# A Helical Minibinder on the Surface of GreB

A tyrosine on a beta strand marked this site on transcription elongation factor GreB, offering both an aromatic face and a hydrogen-bonding hydroxyl. Around it lay aliphatic side chains, charged residues and exposed prolines.

Target sequence: MTKSNYITRDGWVALDRELKFLWKEERPQVTQAVSDAAALGDRSENAEYIYGKKRLREIDRRVRFLSKRLEVLQIIDYHPKQEGKIFFGAWVTLEDELGEEKSYRIVGCDEFDPAKNWISIDSPVARALIGKKVDDEIKVNTPSGLLTLYVNRIWYEK

Starting binder sequence: QNYKYLDAIIQALDAIDQVDDEEDKEELEEKFQDIVDAAKKGDDEELEEAIEEFFQLAREIQQ

This is the structural model for those sequences.
């Protein structure tokens, strides 16, 4: 799946922090735990040894992934010319056909988080929102027909 | 309660968009319809169940 390379500044910092934590703190700790478990003399039945080695592989895979992403990610900061239109980094209040409202932030695919109401710029709804203004409606194709959403508010964190 | 439908639809569309296998996509699309149907009925218990079933299937497909 093709991913965009846009990210917020805070998102970039968070990924960099995760990379540094994995490499400088967690990996050495897990490496030591595996070494300690190996010293017990019955490695094949030691859950700490088995899970520790699995965790090391997961860490190494994640470190490689983050390293590559951080090299190509482009931080997109607020610009005054964005005001009044939906672009990367916008908060948008959406209203559905049932009359319910909720606000979402459009962010990069490496940082989106449903619990924070952050949606990926690569997602179908976010793609339909780009370039729209307050009071616009969007129609998104879904398996169940057209989804209509209304743009009630747009703002940016500066 | 009310925020569950909009959240679910936004996330479900993203999940369907990421699936490459047509058979898996069709299964998710069927469960997506269940979410929409439950929301239009106004049945909050049915809606919550439909959302749960959709994302359970989505997680199984992504493994």

In the starting model, the binder's first helix placed Leu6, Asp7 and Ile10 against that tyrosine, GreB's Tyr104. Its second helix met the target loop formed by Thr142, Pro143 and Ser144. All structures and binding effects described here were computed, and none was measured. Each variant was made from the running best and compared with it, and swaps were carried forward only where stated.

## The interface rim and the Pro143 loop

The first variant changed binder asparagine 2 to tyrosine and glutamine 18 to valine, and was predicted to impair binding. Before and after, position 2 only grazed target Glu100, and position 18 target Met1. Neither of the more hydrophobic side chains found a surface to cover, although the loss could not be assigned to either.

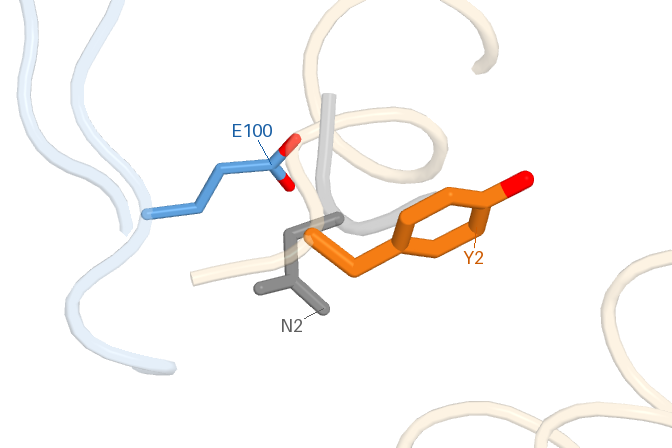
Asparagine 2 to tyrosine beside target Glu100, with the old side chain gray, the new one orange and the target blue. Each close-up shows one of several predicted models, with close polar atoms joined by dashes; the text goes by what most predictions agree on, which may be fewer bonds.

Swapping glutamine 33 to arginine was expected to help. Glutamine had rested against target Ser144 and hydrogen-bonded to it, whereas arginine lay against Pro143 and bonded to its backbone. Binder Asp17 also gained contact with target Met1. Arginine's long stem and hydrogen-donating tip plausibly suited a proline, which offers a nonpolar ring and a carbonyl acceptor. Arg33 was kept.

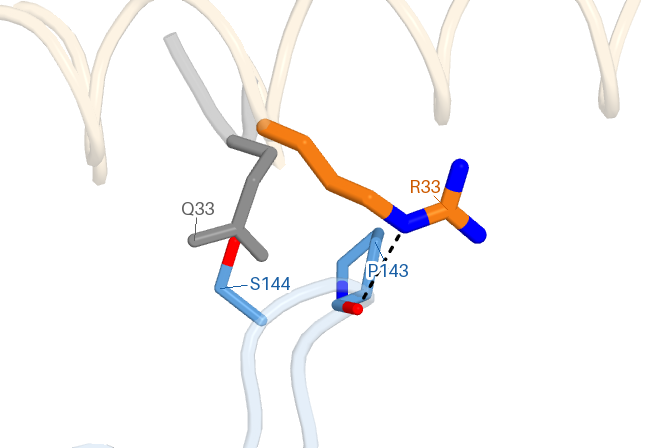
Glutamine 33 to arginine, with target Pro143 and Ser144.

With glutamine 18 to glutamate, predicted affinity fell sharply. Glutamine had brushed target Met1 and Lys3, but glutamate held no steady contact, and the binder adopted a different pose. The swap added negative charge with little change in size, yet the faint original contacts did not explain so large an effect.

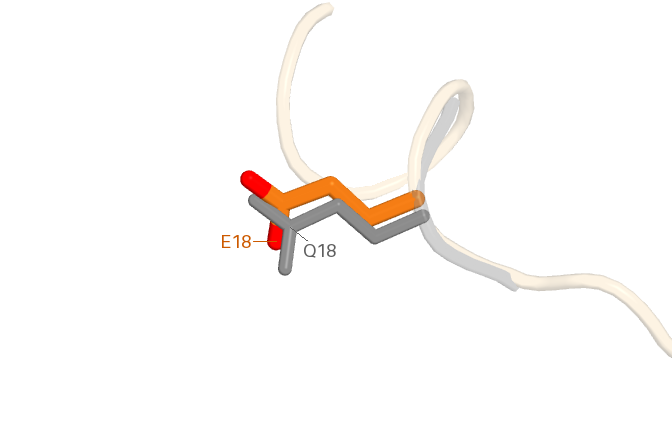
Glutamine 18 to glutamate, with the old binder laid onto the new pose.

Changing phenylalanine 32 to tyrosine was computed to be roughly neutral. Both rings lay across target Thr142, Pro143 and Ser144, though binder Asp17 lost its contact with target Met1. The loop apparently accepted the extra hydroxyl without benefiting from it, and Phe32 stayed.

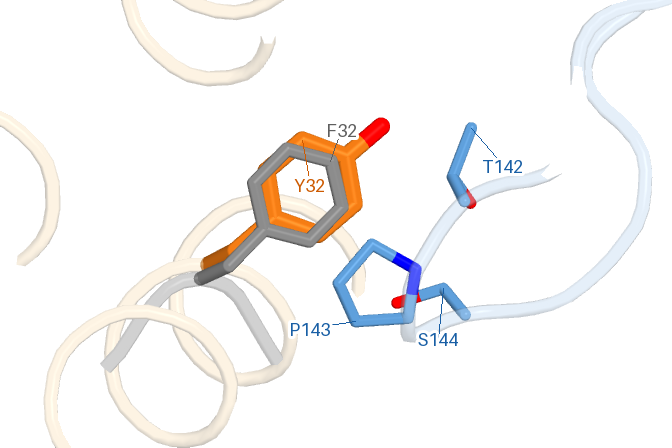
Phenylalanine 32 to tyrosine, with target Thr142, Pro143 and Ser144.

## The surface around Tyr104

Lysine 4 to asparagine was predicted to boost binding. The lysine, in the loop before the binder's first helix, had no steady partner, while asparagine came lightly against target Lys102 and Tyr104. The contact between binder Asp17 and target Met1 disappeared here too. Removing a positive charge near Lys102 may have mattered more than the light new contacts. Asn4 joined Arg33 in the running best.

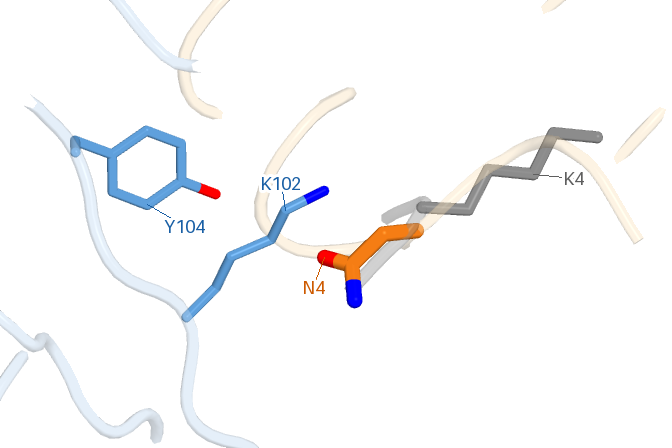
Lysine 4 to asparagine, with target Lys102 and Tyr104.

The next variant combined isoleucine 10 to valine with aspartate 14 to alanine, and predicted affinity rose. Valine retained isoleucine's contacts with target Tyr104 and Val125. Aspartate had pressed against target Ser123, whereas alanine only skimmed Ser123 and Pro124. At the start of the helix, binder Tyr5 gained contact with target Leu98 and a hydrogen bond from its own backbone to Glu100, and binder Leu6 reached target Leu94. Smaller side chains may have let the helix settle better, but neither swap was tested alone. Both were carried forward.

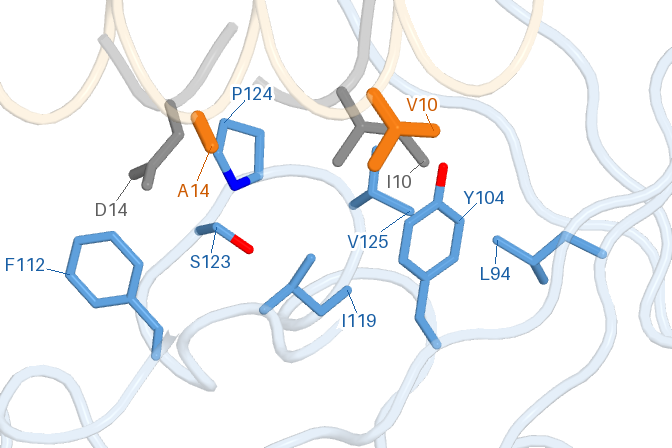
Isoleucine 10 to valine and aspartate 14 to alanine, among target residues including Tyr104, Ser123, Pro124 and Val125.

## Around Pro143 and Pro124

Arginine 33 to tyrosine was computed to be unfavorable. Arginine had lain along target Pro143, while tyrosine merely brushed Ser144. The rigid ring probably could not follow the loop as the flexible arginine did.

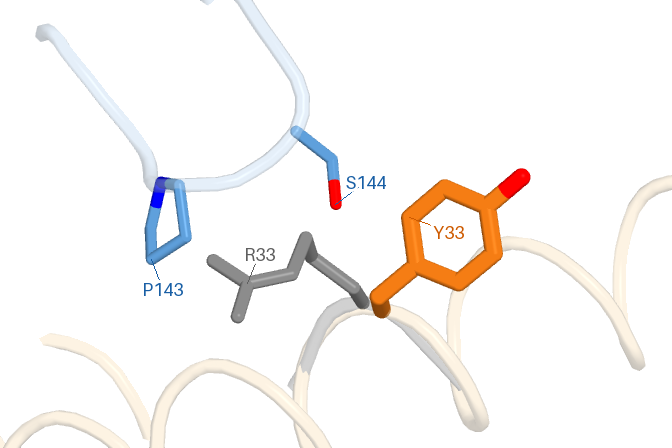
Arginine 33 to tyrosine, with target Pro143 and Ser144.

Together, glutamine 18 to tyrosine and glutamate 29 to tryptophan were expected to hurt. Position 18 stayed peripheral, still grazing target Lys3 but no longer Phe112. Tryptophan kept glutamate's contact with target Pro143 and added Thr142. Nearby, binder Leu13 traded target Thr142 for Pro124, and binder Phe32 traded Pro143 for Leu147. Binder Asp7 gained a salt bridge to target Lys102, but binder Val10 left Val125. The bulky indole may have won its place at its neighbors' expense, although its effect was not isolated.

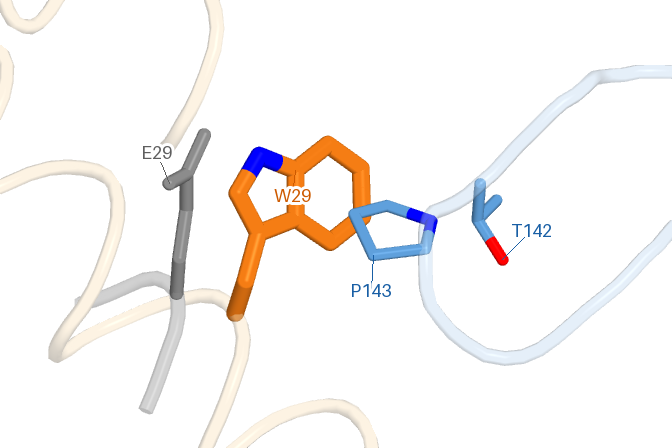
Glutamate 29 to tryptophan, with target Thr142 and Pro143.

Pairing aspartate 17 to tyrosine with phenylalanine 32 to threonine was predicted to diminish binding. Where aspartate had met target Pro124, tyrosine also reached Met1 and Asp122 and hydrogen-bonded to the backbone of Thr2. Binder Ile9 gained contact with target Leu147. Threonine, however, held only Pro143 of the target loop that phenylalanine had covered, a loss that may have outweighed the gains.

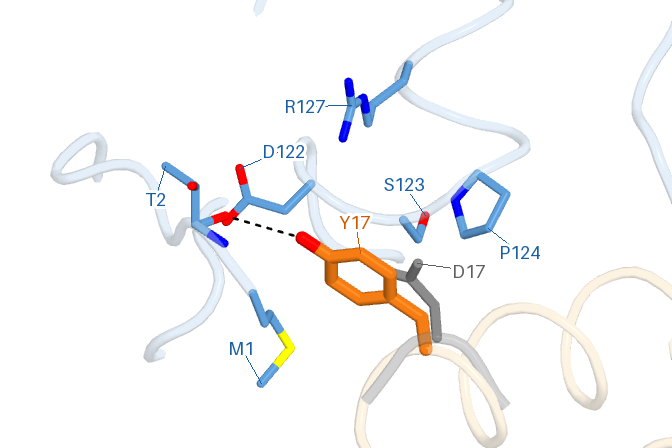
Aspartate 17 to tyrosine, with target residues including Met1, Thr2, Asp122 and Pro124.

Aspartate 17 to serine left predicted affinity about level. Serine rested on target Pro124 as aspartate had, suggesting that this position did not need a negative charge. The running best retained Asp17.

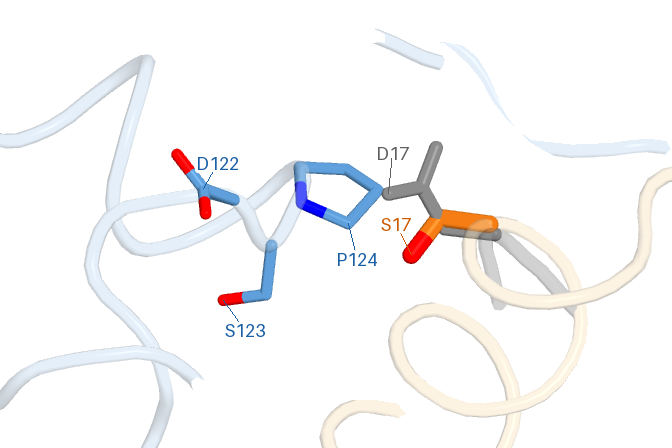
Aspartate 17 to serine, with target Asp122, Ser123 and Pro124.

Alanine 15 to isoleucine was expected to make little difference. Neither side chain made steady contact with GreB, so the added bulk had no target surface to cover. Binder Arg33 picked up contact with target Ser144, without evident benefit.

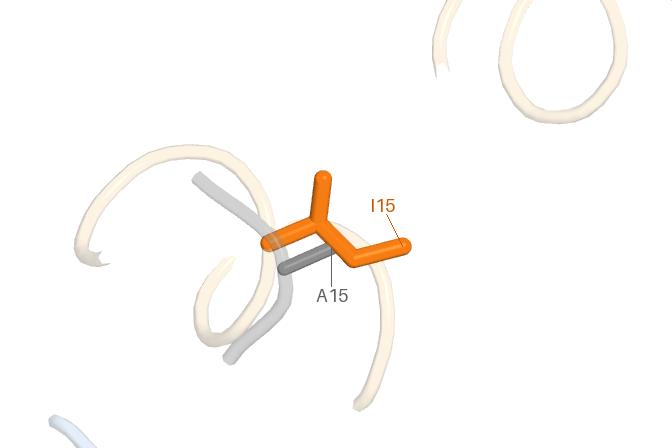
Alanine 15 to isoleucine, with no target residue close enough to be drawn.

## The contact faces of both helices

A variant carrying glutamine 11 to methionine and aspartate 17 to histidine was computed to be strongly unfavorable. Methionine extended position 11's reach from target Pro114 to Tyr104, Asn117 and Ile119. Histidine kept target Pro124, added Asp122 and Ser123, and hydrogen-bonded to the Asp122 backbone. Binder Ala14 and Gln18 also gained contacts. Meanwhile, binder Tyr5 lost its hold on target Leu98 and Glu100, and binder Leu6 left Leu94. The contacts at the start of the helix thus seemed worth more than those gained farther along.

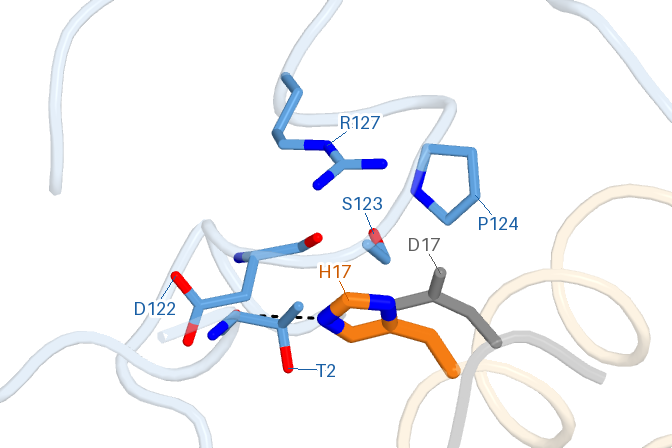
Aspartate 17 to histidine, with target residues including Asp122, Ser123 and Pro124.

When asparagine 4 to glutamine accompanied glutamine 11 to valine, predicted affinity fell steeply. In the running best, Asn4 hydrogen-bonded to the backbone of target Glu101, but the longer glutamine only grazed Glu100. Valine preserved the contact with target Pro114. Binder Asp7 gained a salt bridge to target Lys102, and binder Arg33 reached Ser144. The lost hydrogen bond, valine's weaker preference for helices, or both could have been responsible.

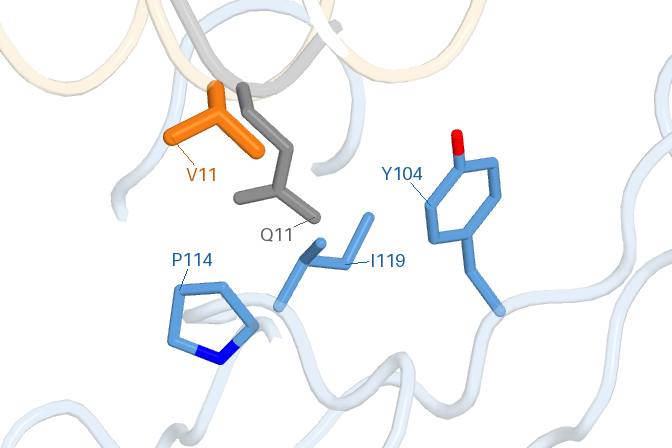
Glutamine 11 to valine, with target Tyr104, Pro114 and Ile119.

Phenylalanine 32 to tryptophan was predicted to impair binding. The indole still covered target Thr142 and Pro143 and now hydrogen-bonded to Ser144. However, binder Arg33, Val36 and Tyr5 parted from target Pro143, Ser144 and Leu98, respectively. Since tyrosine had been tolerated here, the fused ring system was probably too large to let its neighbors sit well.

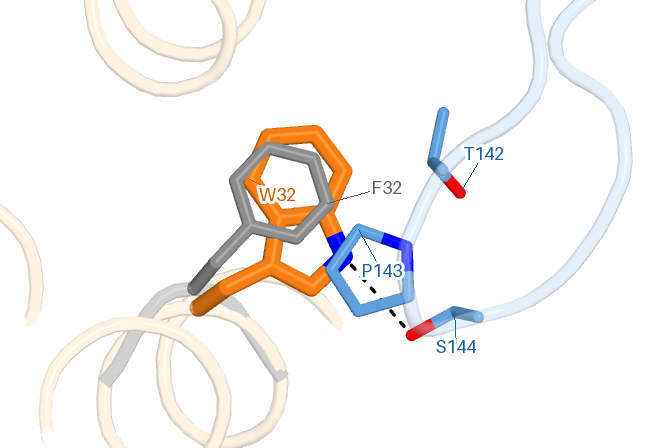
Phenylalanine 32 to tryptophan, with target Thr142, Pro143 and Ser144.

Swapping aspartate 37 to glutamate had no appreciable effect on predicted binding. The charge was conserved, and neither residue engaged the target steadily.

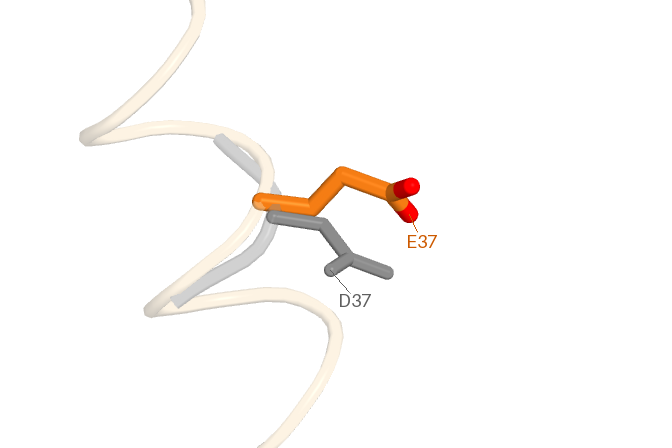
Aspartate 37 to glutamate, with no target residue close enough to be drawn.

Leucine 6 to glutamate, made with glutamine 18 to isoleucine, was expected to hurt badly. No reliable pose emerged, so the new contacts were unknown. Leucine had nestled among target Leu94, Asp96, Glu100, Glu101 and Lys102, while glutamine had only skimmed Lys3 and Phe112. A carboxylate would plausibly forfeit nonpolar packing and repel the acidic residues, though a contribution from position 18 could not be excluded.

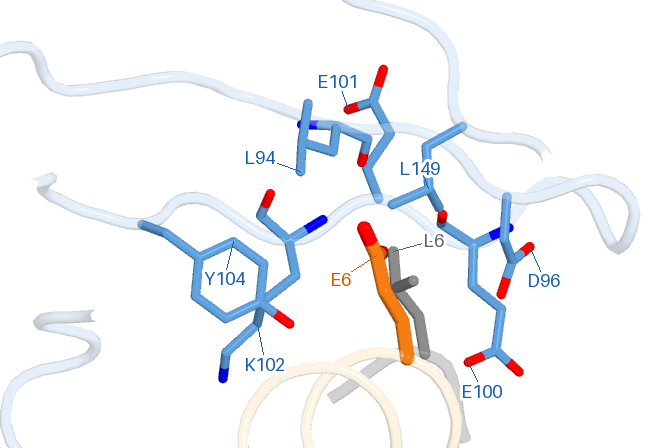
Leucine 6 to glutamate, with target residues including Leu94, Asp96, Glu100, Glu101 and Lys102.

The combination of glutamine 11 to histidine and phenylalanine 32 to lysine was predicted to diminish binding greatly. This binder could not be placed on GreB with confidence either. Glutamine had met target Pro114, and phenylalanine had spanned Thr142 to Ser144. A flexible, charged lysine was probably a poor substitute for that flat ring, but histidine's share remained unresolved.

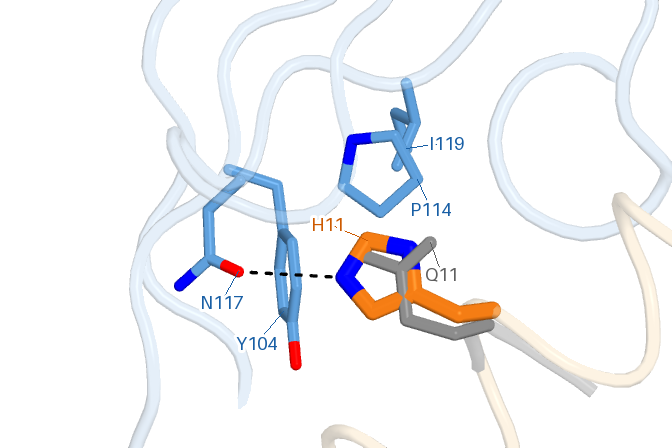
Glutamine 11 to histidine, with target Tyr104, Pro114, Asn117 and Ile119.

Aspartate 7 to tyrosine with alanine 14 to glycine was computed to be highly unfavorable. Aspartate had leaned on target Lys102 and hydrogen-bonded to Tyr104. Tyrosine instead lay against Tyr104, Pro114 and Asn117, bonding through its own backbone to Tyr104 and also to the backbone of Pro114. Glycine, like alanine, only brushed target Ser123 and Pro124. Binder Leu6, Val10 and Leu13 gained contacts, but the ties from Tyr5 and Leu6 to target Leu98, Glu100 and Leu94 were lost. The ring may have drawn the helix out of position, and glycine may have loosened it.

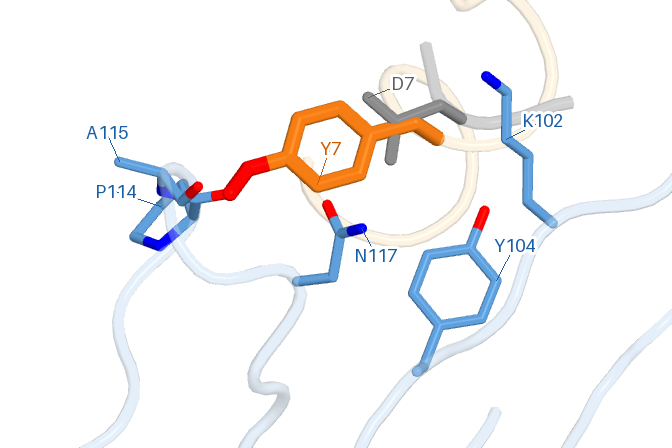
Aspartate 7 to tyrosine, with target residues including Lys102, Tyr104, Pro114 and Asn117.

## The interface as a whole

The overall best design carried lysine 4 to asparagine, isoleucine 10 to valine, aspartate 14 to alanine and glutamine 33 to arginine. It was predicted to bind far better than the starting design, with a confidently modelled interface.

Final binder sequence: QNYNYLDAIVQALAAIDQVDDEEDKEELEEKFRDIVDAAKKGDDEELEEAIEEFFQLAREIQQ

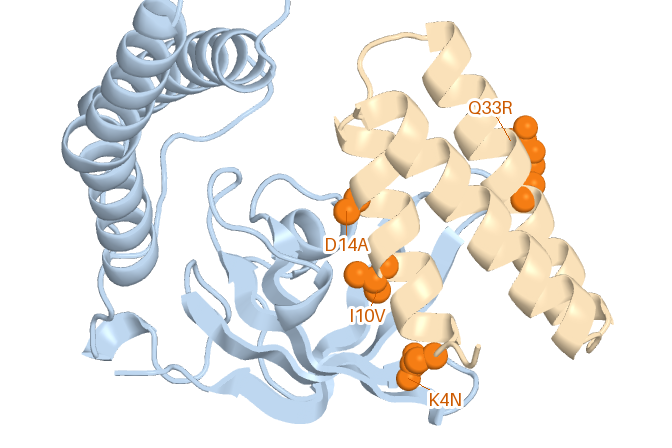
The final complex, with GreB pale blue, the binder pale orange and the side chains that differ from the start as orange spheres.

The predictions favored a binder anchored at the start of its first helix. There, Leu6 reached target Leu94, Tyr5 lay on Leu98, both backbones bonded to target Glu100, and a short, neutral Asn4 bonded to the backbone of target Glu101. Farther along, the favored design held target Tyr104 with Asp7 and a compact, nonpolar Val10, kept Gln11 on target Pro114, and had a small alanine at position 14. Either aspartate or serine served at binder position 17. Against the target's Pro143 loop, the predictions favored a single aromatic ring at binder position 32 and arginine at 33.

They disfavored tryptophan at binder position 32, tyrosine at 33 and especially glutamate at 18. Paired swaps also cautioned, less directly, against an acid at position 6 or the loss of the ring at 32. Larger side chains often found extra contacts, but predicted affinity fell when those came at the cost of the first helix's anchor or the cover over the Pro143 loop.